The binder, a nanobody (VHH), covered a largely hydrophobic helical face of a YgiT-type zinc finger protein from Pseudomonas, along with the neighbouring strands and loops and several acidic side chains. All structures were modelled, so every effect on binding described here is a prediction and not a measurement.

Target sequence: MNCLICVGVAERIQCHGPWEERDCPECGRYRVSDELLLTLMDQGQIFDVIKTRNWLESQRKEGVTPSIEVHEALLLL

Starting nanobody: QVQLQESGGGLVQAGGSLRLSCAASGYIDGIPVTGWYRQAPGKEREFVAAIFKNGKIKYADSVKGRFTISRDNAKNTVYLQMNSLKPEDTAVYYCAALHLDYTIKAYWGQGTQVTVSS

Structure prediction before any mutation:
């Protein structure tokens, strides 16, 4: 399965909530909300990979998988 | 690269039904979401429905209960079953998908016209 951020090989984590979850060797473990995915599709936007990785690292806490919501997305102009 | 081709549009009377198809070709692995949008003349494009790779589905409120999105993985095709059609549903319907090529980004079909007469 591919990472939603950098498109590299990543492990898909099965989930039941309104998000997609991946464990990527480069980006770490994260969630991307279903609403953000729809927004990327609707607006034709793409992630800024480096800024997104830095943001994910800043959000990591013990036992908490960071989740990227629409208002938190760091995108290329 | 992925290519999306819509089919199934046409002219139908109010209360009738149509089924739209969106066939995906090319490198189709890793598409996390496929959806339908529509655009009526003089209006902004609006969301209609989406189906996620994990089977989750979302509908716009204006179509909920009347439209059904589905997927046939063997045919790499996403369908939009449109029942109880109203003149307000008249639009060009577009299929869209996110694709994971070198980056995650949206791909769009060319659209299919749906016209609902009174």
């Amino acid at each position: 399965m591919n990472c939603l951020i950098c498109v590299g090989v990543a492990e898909r984590i099965q989930c039941h909530g309104p998000w997609e979850e991946r464990d990527c060797p480069e980006c770490g473990r994260y969630r991307v909300s279903d609403e953000l995915l729809l927004t990327l599709m609707d607006q034709g936007q793409i992630f800024d990979v480096i800024k997104t990785r830095n943001w994910l690292e800043s959000q990591r806490k013990e036992g908490v998988t960071p989740s990227i919501e629409v208002h938190e997305a760091l995108l290329l102009l | 690269q992925v290519q999306l081709q819509e089919s199934g549009g046409g002219l139908v009377q109010a209360g009738g039904s149509l089924r739209l198809s969106c066939a995906a070709s090319g490198y189709i692995d890793g598409i996390p979401v496929t959806g339908w949008y529509r655009q009526a003349p003089g209006k902004e494009r609006e969301f209609v429905a989406a189906i996620f790779k994990n089977g989750k589905i979302k509908y716009a409120d204006s179509v909920k209960g009347r439209f059904t999105i589905s997927r046939d993985n063997a045919k790499n095709t996403v369908y939009l079953q449109m029942n109880s059609l109203k003149p307000e549903d008249t639009a060009v319907y577009y299929c869209a998908a996110l694709h994971l090529d070198y980056t995650i980004k949206a791909y769009w079909g060319q659209g299919t016209q749906v016209t609902v007469s009174s």

Residues are numbered sequentially along each chain, not by an antibody scheme. At the start, binder V33, Y37, A96, L98 and A106 gathered around target M41, while CDR2 reached target E20 and D34. This design was the first running best.

## Candidate 1: N54V + L98G

N54V + L98G ranked far worse than the running best. Binder N54 in CDR2 had hydrogen-bonded to target E20, and L98 in CDR3 had packed against target L37, L40 and M41. Valine cannot make that bond and glycine has no side chain to pack, so either loss could have mattered. No reliable pose emerged.

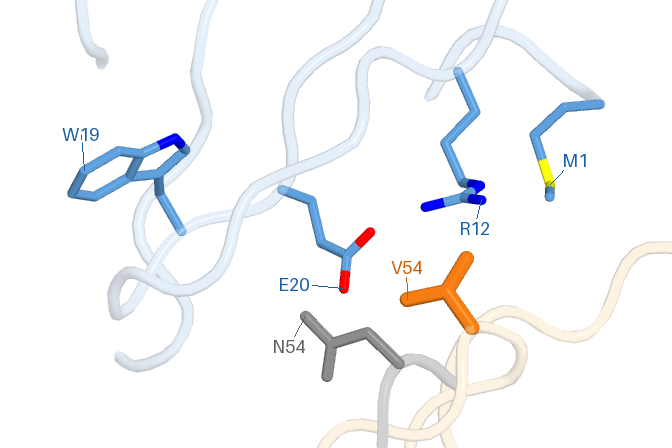
N54V near target M1, R12, W19 and E20, with the old side chain gray, the new one orange and target residues blue. Dashes in these pictures mark polar contacts in a single prediction; a bond that most other predictions lack is treated as absent in the text.

## Candidate 2: N54K + L98R

Predicted affinity fell sharply with N54K + L98R, and the binder could not be placed with confidence. Lysine could in principle pair with target E20, but arginine brought a charge to a position facing hydrophobic side chains. That mismatch was a plausible cause, though the mutations were not separated.

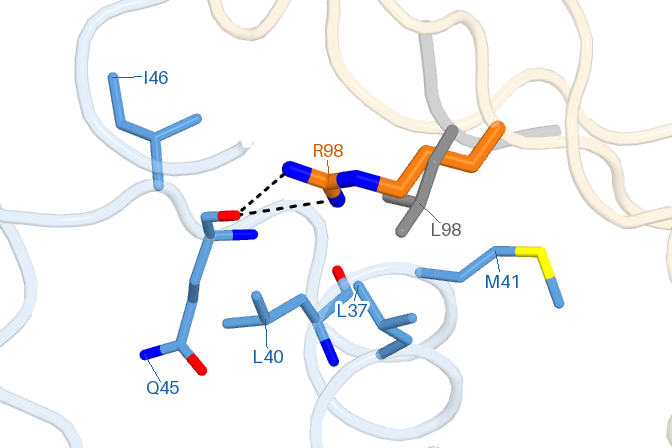
L98R beside target L37, L40, M41, Q45 and I46.

## Candidate 3: L98V

L98V alone ranked worse. Valine still touched target M41 but no longer reached L37 or L40. Hydrophobic character was apparently not enough without the length of leucine.

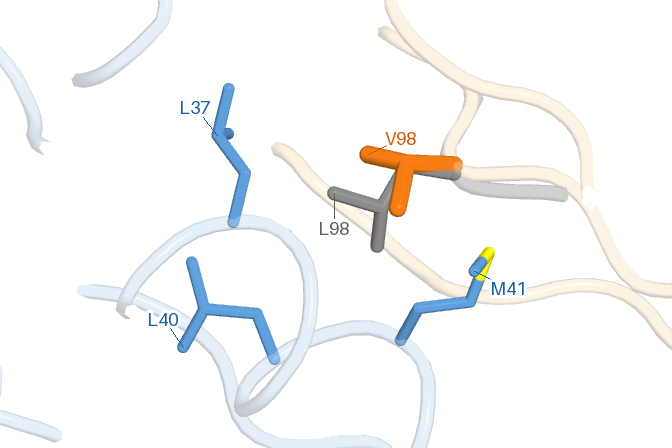
L98V with target L37, L40 and M41.

## Candidate 4: G35L + F52Y

With G35L + F52Y, predicted affinity dropped steeply. Binder G35 in CDR1 had only grazed target M41, while F52 in CDR2 had rested on target D34, L37 and L38. Leucine added bulk and tyrosine a hydroxyl, either of which might have crowded the helix, but the pose was too uncertain to tell.

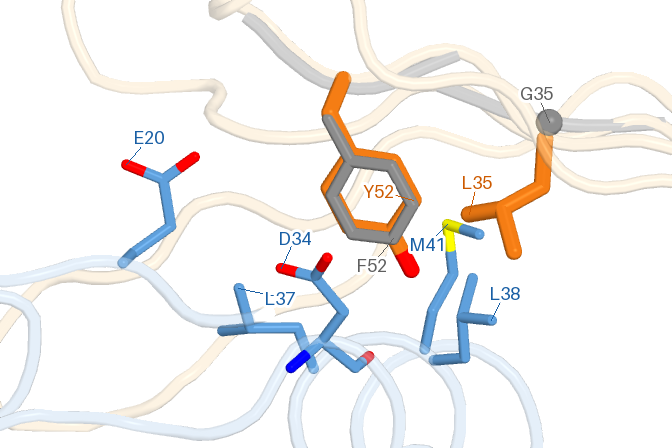
F52Y and G35L laid onto the earlier design's pose, near target E20, D34, L37, L38 and M41.

## Candidate 5: K56R + L98F

K56R + L98F lowered predicted affinity. In CDR2, arginine kept the lysine's hydrogen bonds to the backbone of target G17 and W19 and its salt bridge to D34, adding packing on G17 and P18 and a salt bridge to E20. Phenylalanine met the same target residues as leucine had.

Nearby, binder T103 lost target I46, and I104 traded target F47 for V7 and I46. The larger ring may have displaced CDR3, though the contacts gave no clear cause.

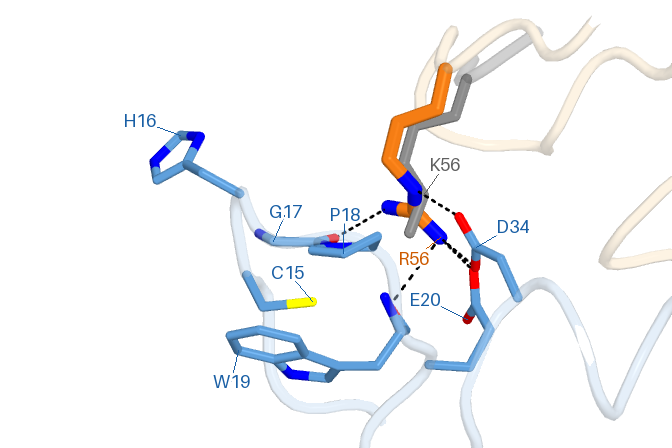
K56R among target G17, P18, W19, E20 and D34.

## Candidate 6: G35I + A96K

G35I + A96K ranked far below the running best and gave no dependable pose. Binder G35 and A96, the latter in CDR3, were both small residues next to target M41. Enlarging them may have left the methionine too little room, and lysine also added a charge.

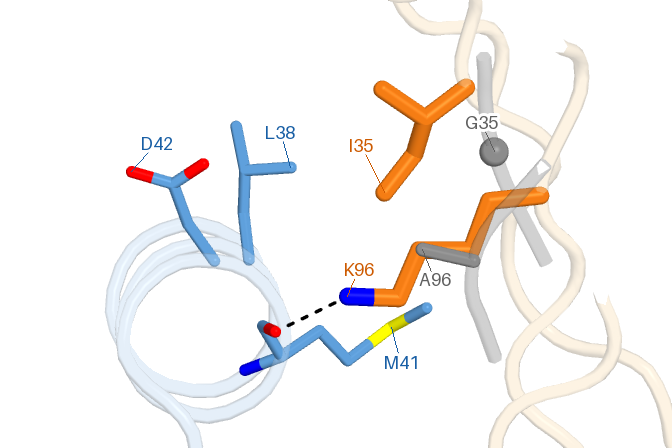
A96K and G35I near target L38, M41 and D42.

## Candidate 7: F52Y + L98F

A large fall in predicted affinity followed F52Y + L98F. Both binder positions had packed on the target helix, sharing L37, but the variant had no settled pose. L98F had kept a pose in candidate 5, whereas both candidates with F52Y lost it. This cast suspicion on the tyrosine hydroxyl without isolating it.

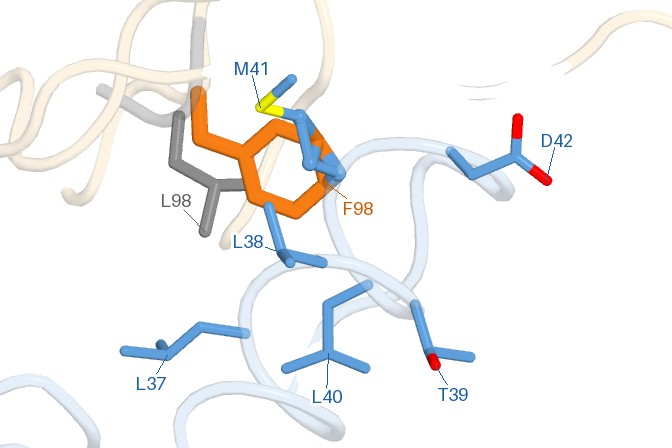
L98F beside target L37, L40 and M41.

## Candidate 8: L98N

On its own, L98N ranked far worse, with no trustworthy pose. Asparagine is close to leucine in size, but its amide needs hydrogen-bond partners that the side chains of target L37, L40 and M41 hardly offer. The position appeared to need a nonpolar residue.

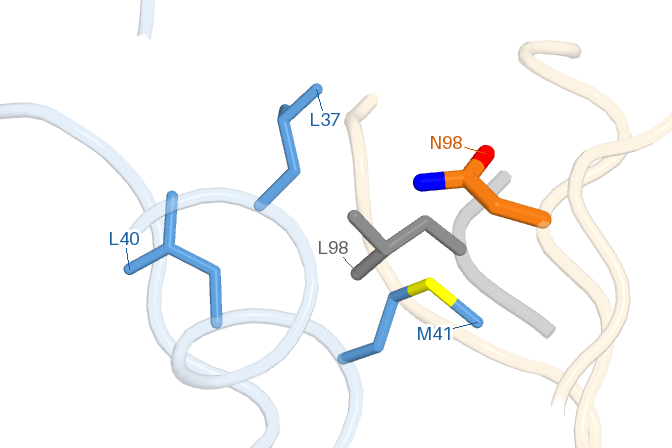
L98N facing target L37, L40 and M41.

## Candidate 9: A106L

A106L cut predicted affinity sharply. The alanine, late in CDR3, had packed on target M41. Branched leucine may have fitted that spot poorly, although the uncertain pose left no contacts to check.

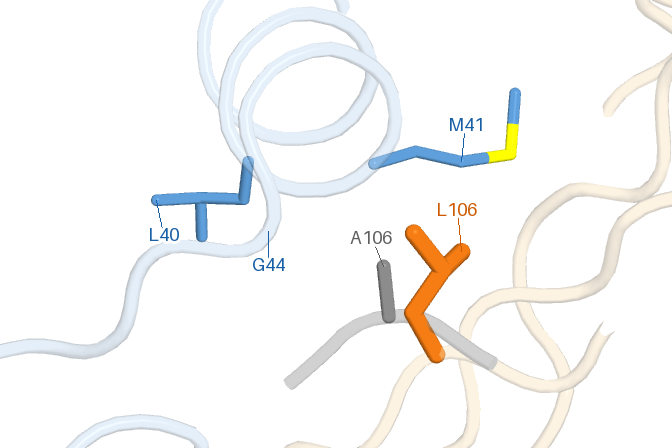
A106L near target L40, M41 and G44.

## Candidate 10: N54Q + L98F

N54Q + L98F ranked worse. Glutamine preserved the hydrogen bond to target E20 and also touched R12, while phenylalanine again covered L37, L40 and M41. Binder Y37, F52 and K56 gained contacts, but F52 lost target L38, T103 lost I46 and I104 lost L4. As in candidate 5, L98F came with rearranged CDR3 packing, which suggested that leucine was the better shape.

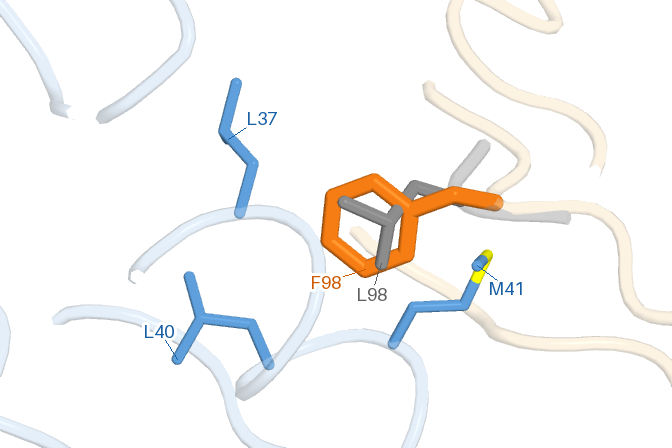
L98F against target L37, L40 and M41.

## Candidate 11: A96H

Predicted affinity fell a long way with A96H alone, and no convincing pose remained. A polar ring replaced the methyl group that had touched target M41. Together with candidate 6, this suggested little tolerance for large polar side chains here.

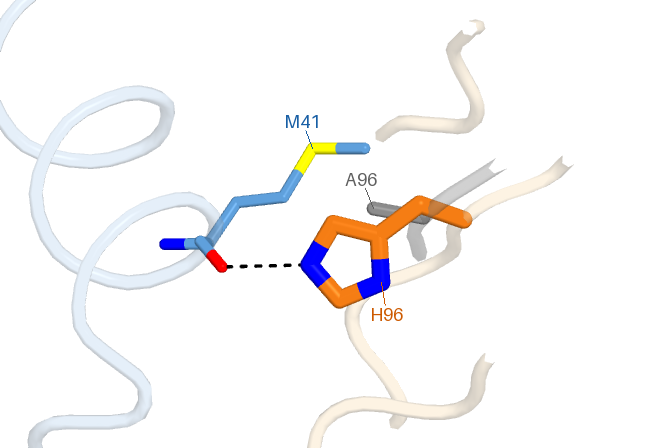
A96H next to target M41.

## Candidate 12: Y102M + A106W

Y102M + A106W ranked below the running best. At binder position 102 in CDR3, methionine only brushed target V7, as tyrosine had. Tryptophan spread from target M41 onto L40, G44, Q45 and I46, so a large residue could be accommodated at 106.

Binder Y37, A50 and F52 also gained contacts, but P32 lost target L4, V33 lost M41 and N54 lost its bond to E20. The new packing may have shifted the binder at the expense of the old.

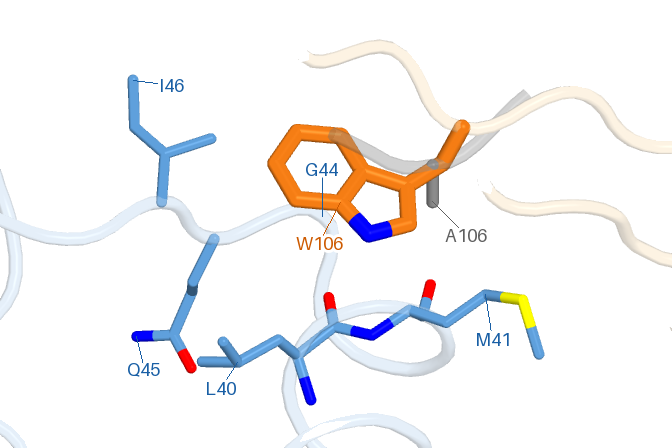
A106W with target L40, M41, G44, Q45 and I46.

## Candidate 13: H99A

H99A raised predicted affinity and became the running best. Neither histidine nor alanine at this CDR3 position made a lasting contact with the target, so contacts did not explain the gain. An indirect effect on the loop carrying L98 was one possibility.

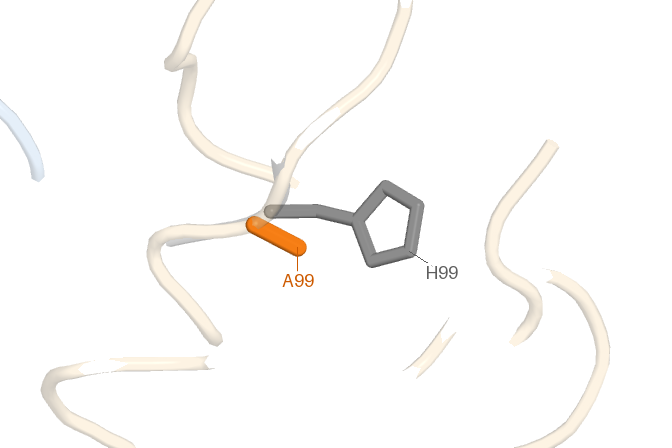
H99A, with no target residue close enough to be drawn.

## Candidate 14: P32G

P32G ranked worse than the H99A design. The CDR1 proline had packed on target L4 and L37, whereas glycine held no stable contact, and binder K58 lost a salt bridge to target E35. Proline probably supplied both nonpolar surface and loop rigidity.

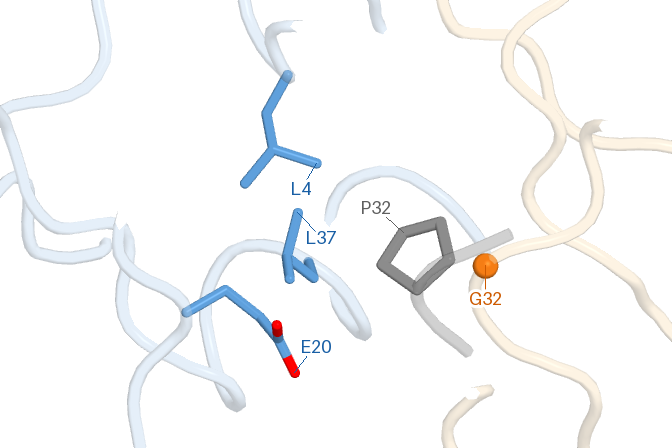
P32G near target L4, E20 and L37.

## Candidate 15: K56R + T103Y

K56R + T103Y ranked better, and both mutations were carried forward. In the H99A design, binder K56 had only skimmed target G17, P18 and D34. Arginine, with its broad hydrogen-bonding end, bonded to the backbone of G17 and W19, packed on G17 and P18, and formed a salt bridge with D34. In CDR3, tyrosine kept the threonine's contact with target I46 and extended to L76. Either mutation, or both, could have supplied the gain.

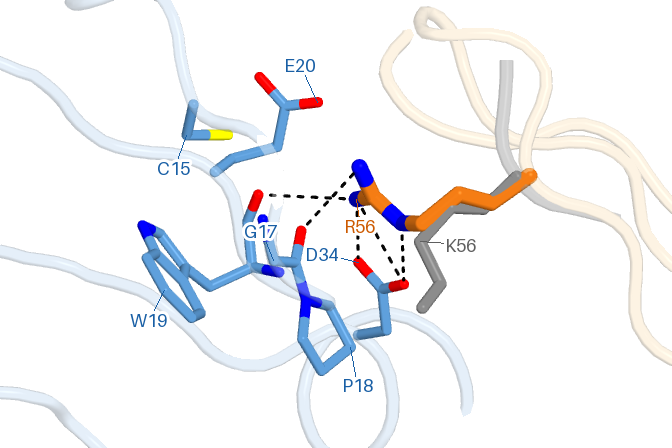
K56R with target C15, G17, P18, W19, E20 and D34.

## Candidate 16: V33I + N54S

Predicted affinity rose with V33I + N54S, making this the running best. In CDR1, valine had touched target M41, and the longer isoleucine reached L37 and L38 as well. Binder N54 had by then been only loosely near target R12, C15, G17 and E20, and serine stayed similarly distant from R12 and E20. Fuller packing on the helix was the more visible explanation, though V33I was not tested alone.

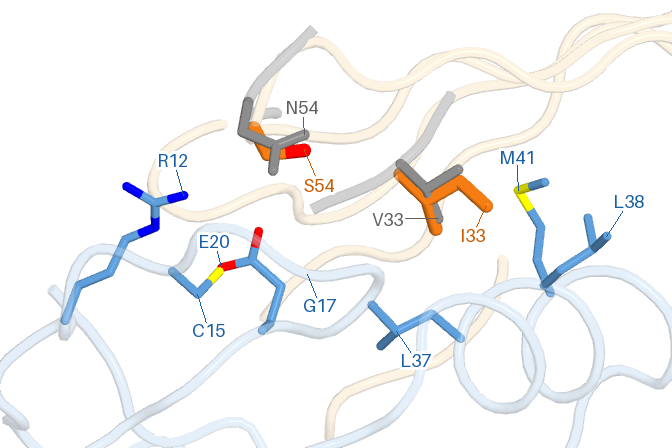
V33I and N54S with target R12, E20, L37, L38 and M41.

## Candidate 17: F52V + Y103H

F52V + Y103H brought predicted affinity down. Valine left target D34 and L37 for E20, and histidine kept I46 but lost L76. Binder K53 also lost target M1, and K105 lost I46. New polar links, from binder R45 to target D42 and from S54 and R56 to E20, apparently did not make up for the lost packing.

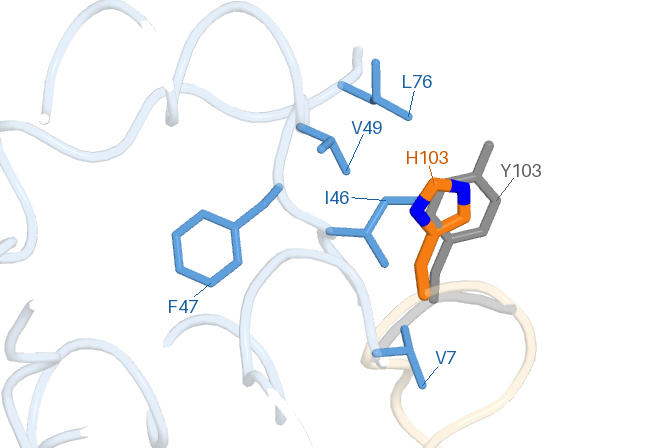
Y103H near target V7, I46, F47, V49 and L76.

## Candidate 18: F52N

F52N ranked worse. Asparagine hydrogen-bonded to target D34 but gave up the ring's packing on D34 and L37. Binder S54 gained hydrogen bonds to target R12 and E20, and R56 a salt bridge to E20. Here too, added polar contacts seemed a poor substitute for the phenyl ring.

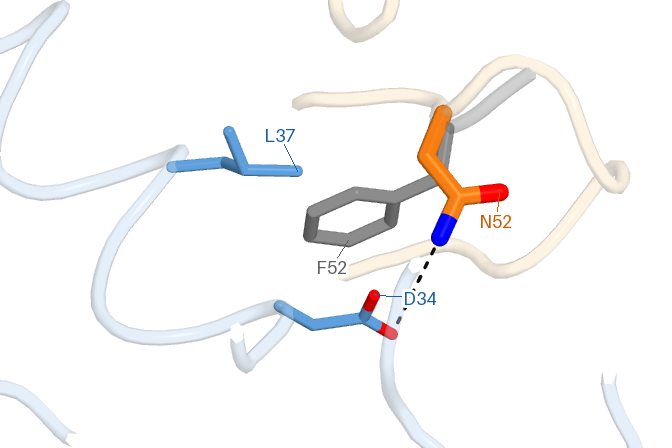
F52N beside target D34 and L37.

## Candidate 19: K53S + A106G

With K53S + A106G, predicted affinity fell. The CDR2 lysine had lain against target M1 and R12, and serine exchanged that packing for a hydrogen bond to E20. Glycine left position 106 only faintly in contact with target M41. Both mutations removed packing surface, and their effects could not be separated.

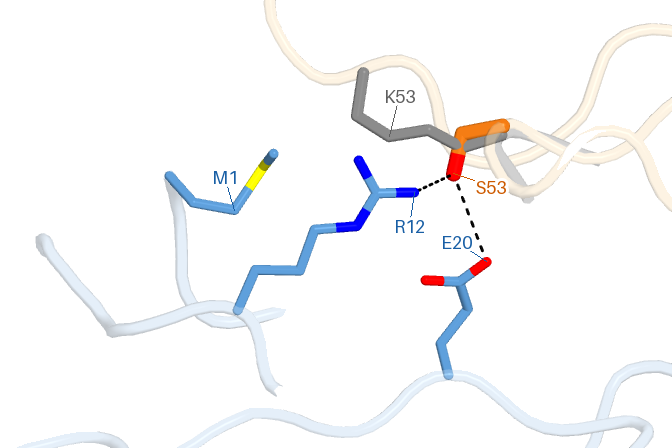
K53S near target M1, R12 and E20.

## The final design

Candidate 16 was the best overall. It carried V33I + N54S + K56R + H99A + T103Y, ranked far better than the start and had a confidently predicted interface.

Final sequence: QVQLQESGGGLVQAGGSLRLSCAASGYIDGIPITGWYRQAPGKEREFVAAIFKSGRIKYADSVKGRFTISRDNAKNTVYLQMNSLKPEDTAVYYCAALALDYYIKAYWGQGTQVTVSS

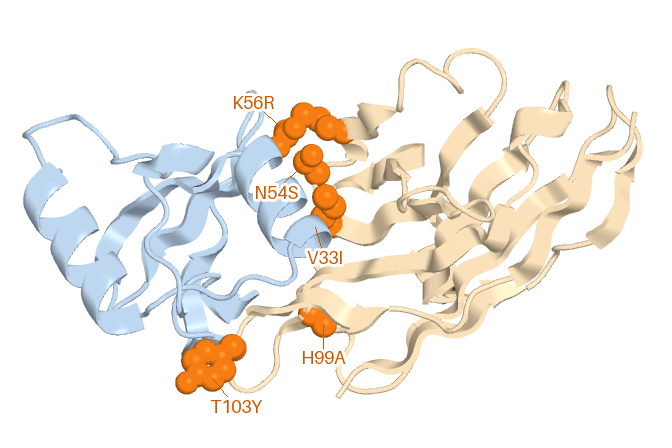
The whole final complex, with the target pale blue, the binder pale orange and side chains that differ from the start as orange spheres.

## What the predictions favored

The modelled interface centred on target L37, L38, L40 and M41. Against them, the predictions favored leucine at binder position 98, phenylalanine at 52, proline at 32 and small residues at 35, 96 and 106, with framework Y37 and F47 completing the cover.

Isoleucine at binder position 33 extended that packing, tyrosine at 103 spanned target I46 and L76, and arginine at 56 engaged target D34 and the G17 and W19 backbone. Each arrived in a pair, so their individual worth remained uncertain. Alanine was preferred to histidine at 99 despite making no steady contact.

The predictions argued against shortening L98 or making it polar, putting large polar residues at 96, replacing A106 with leucine, and trading the packing of F52 for hydrogen bonds. Extra contacts often accompanied a worse rank when existing hydrophobic packing was disturbed.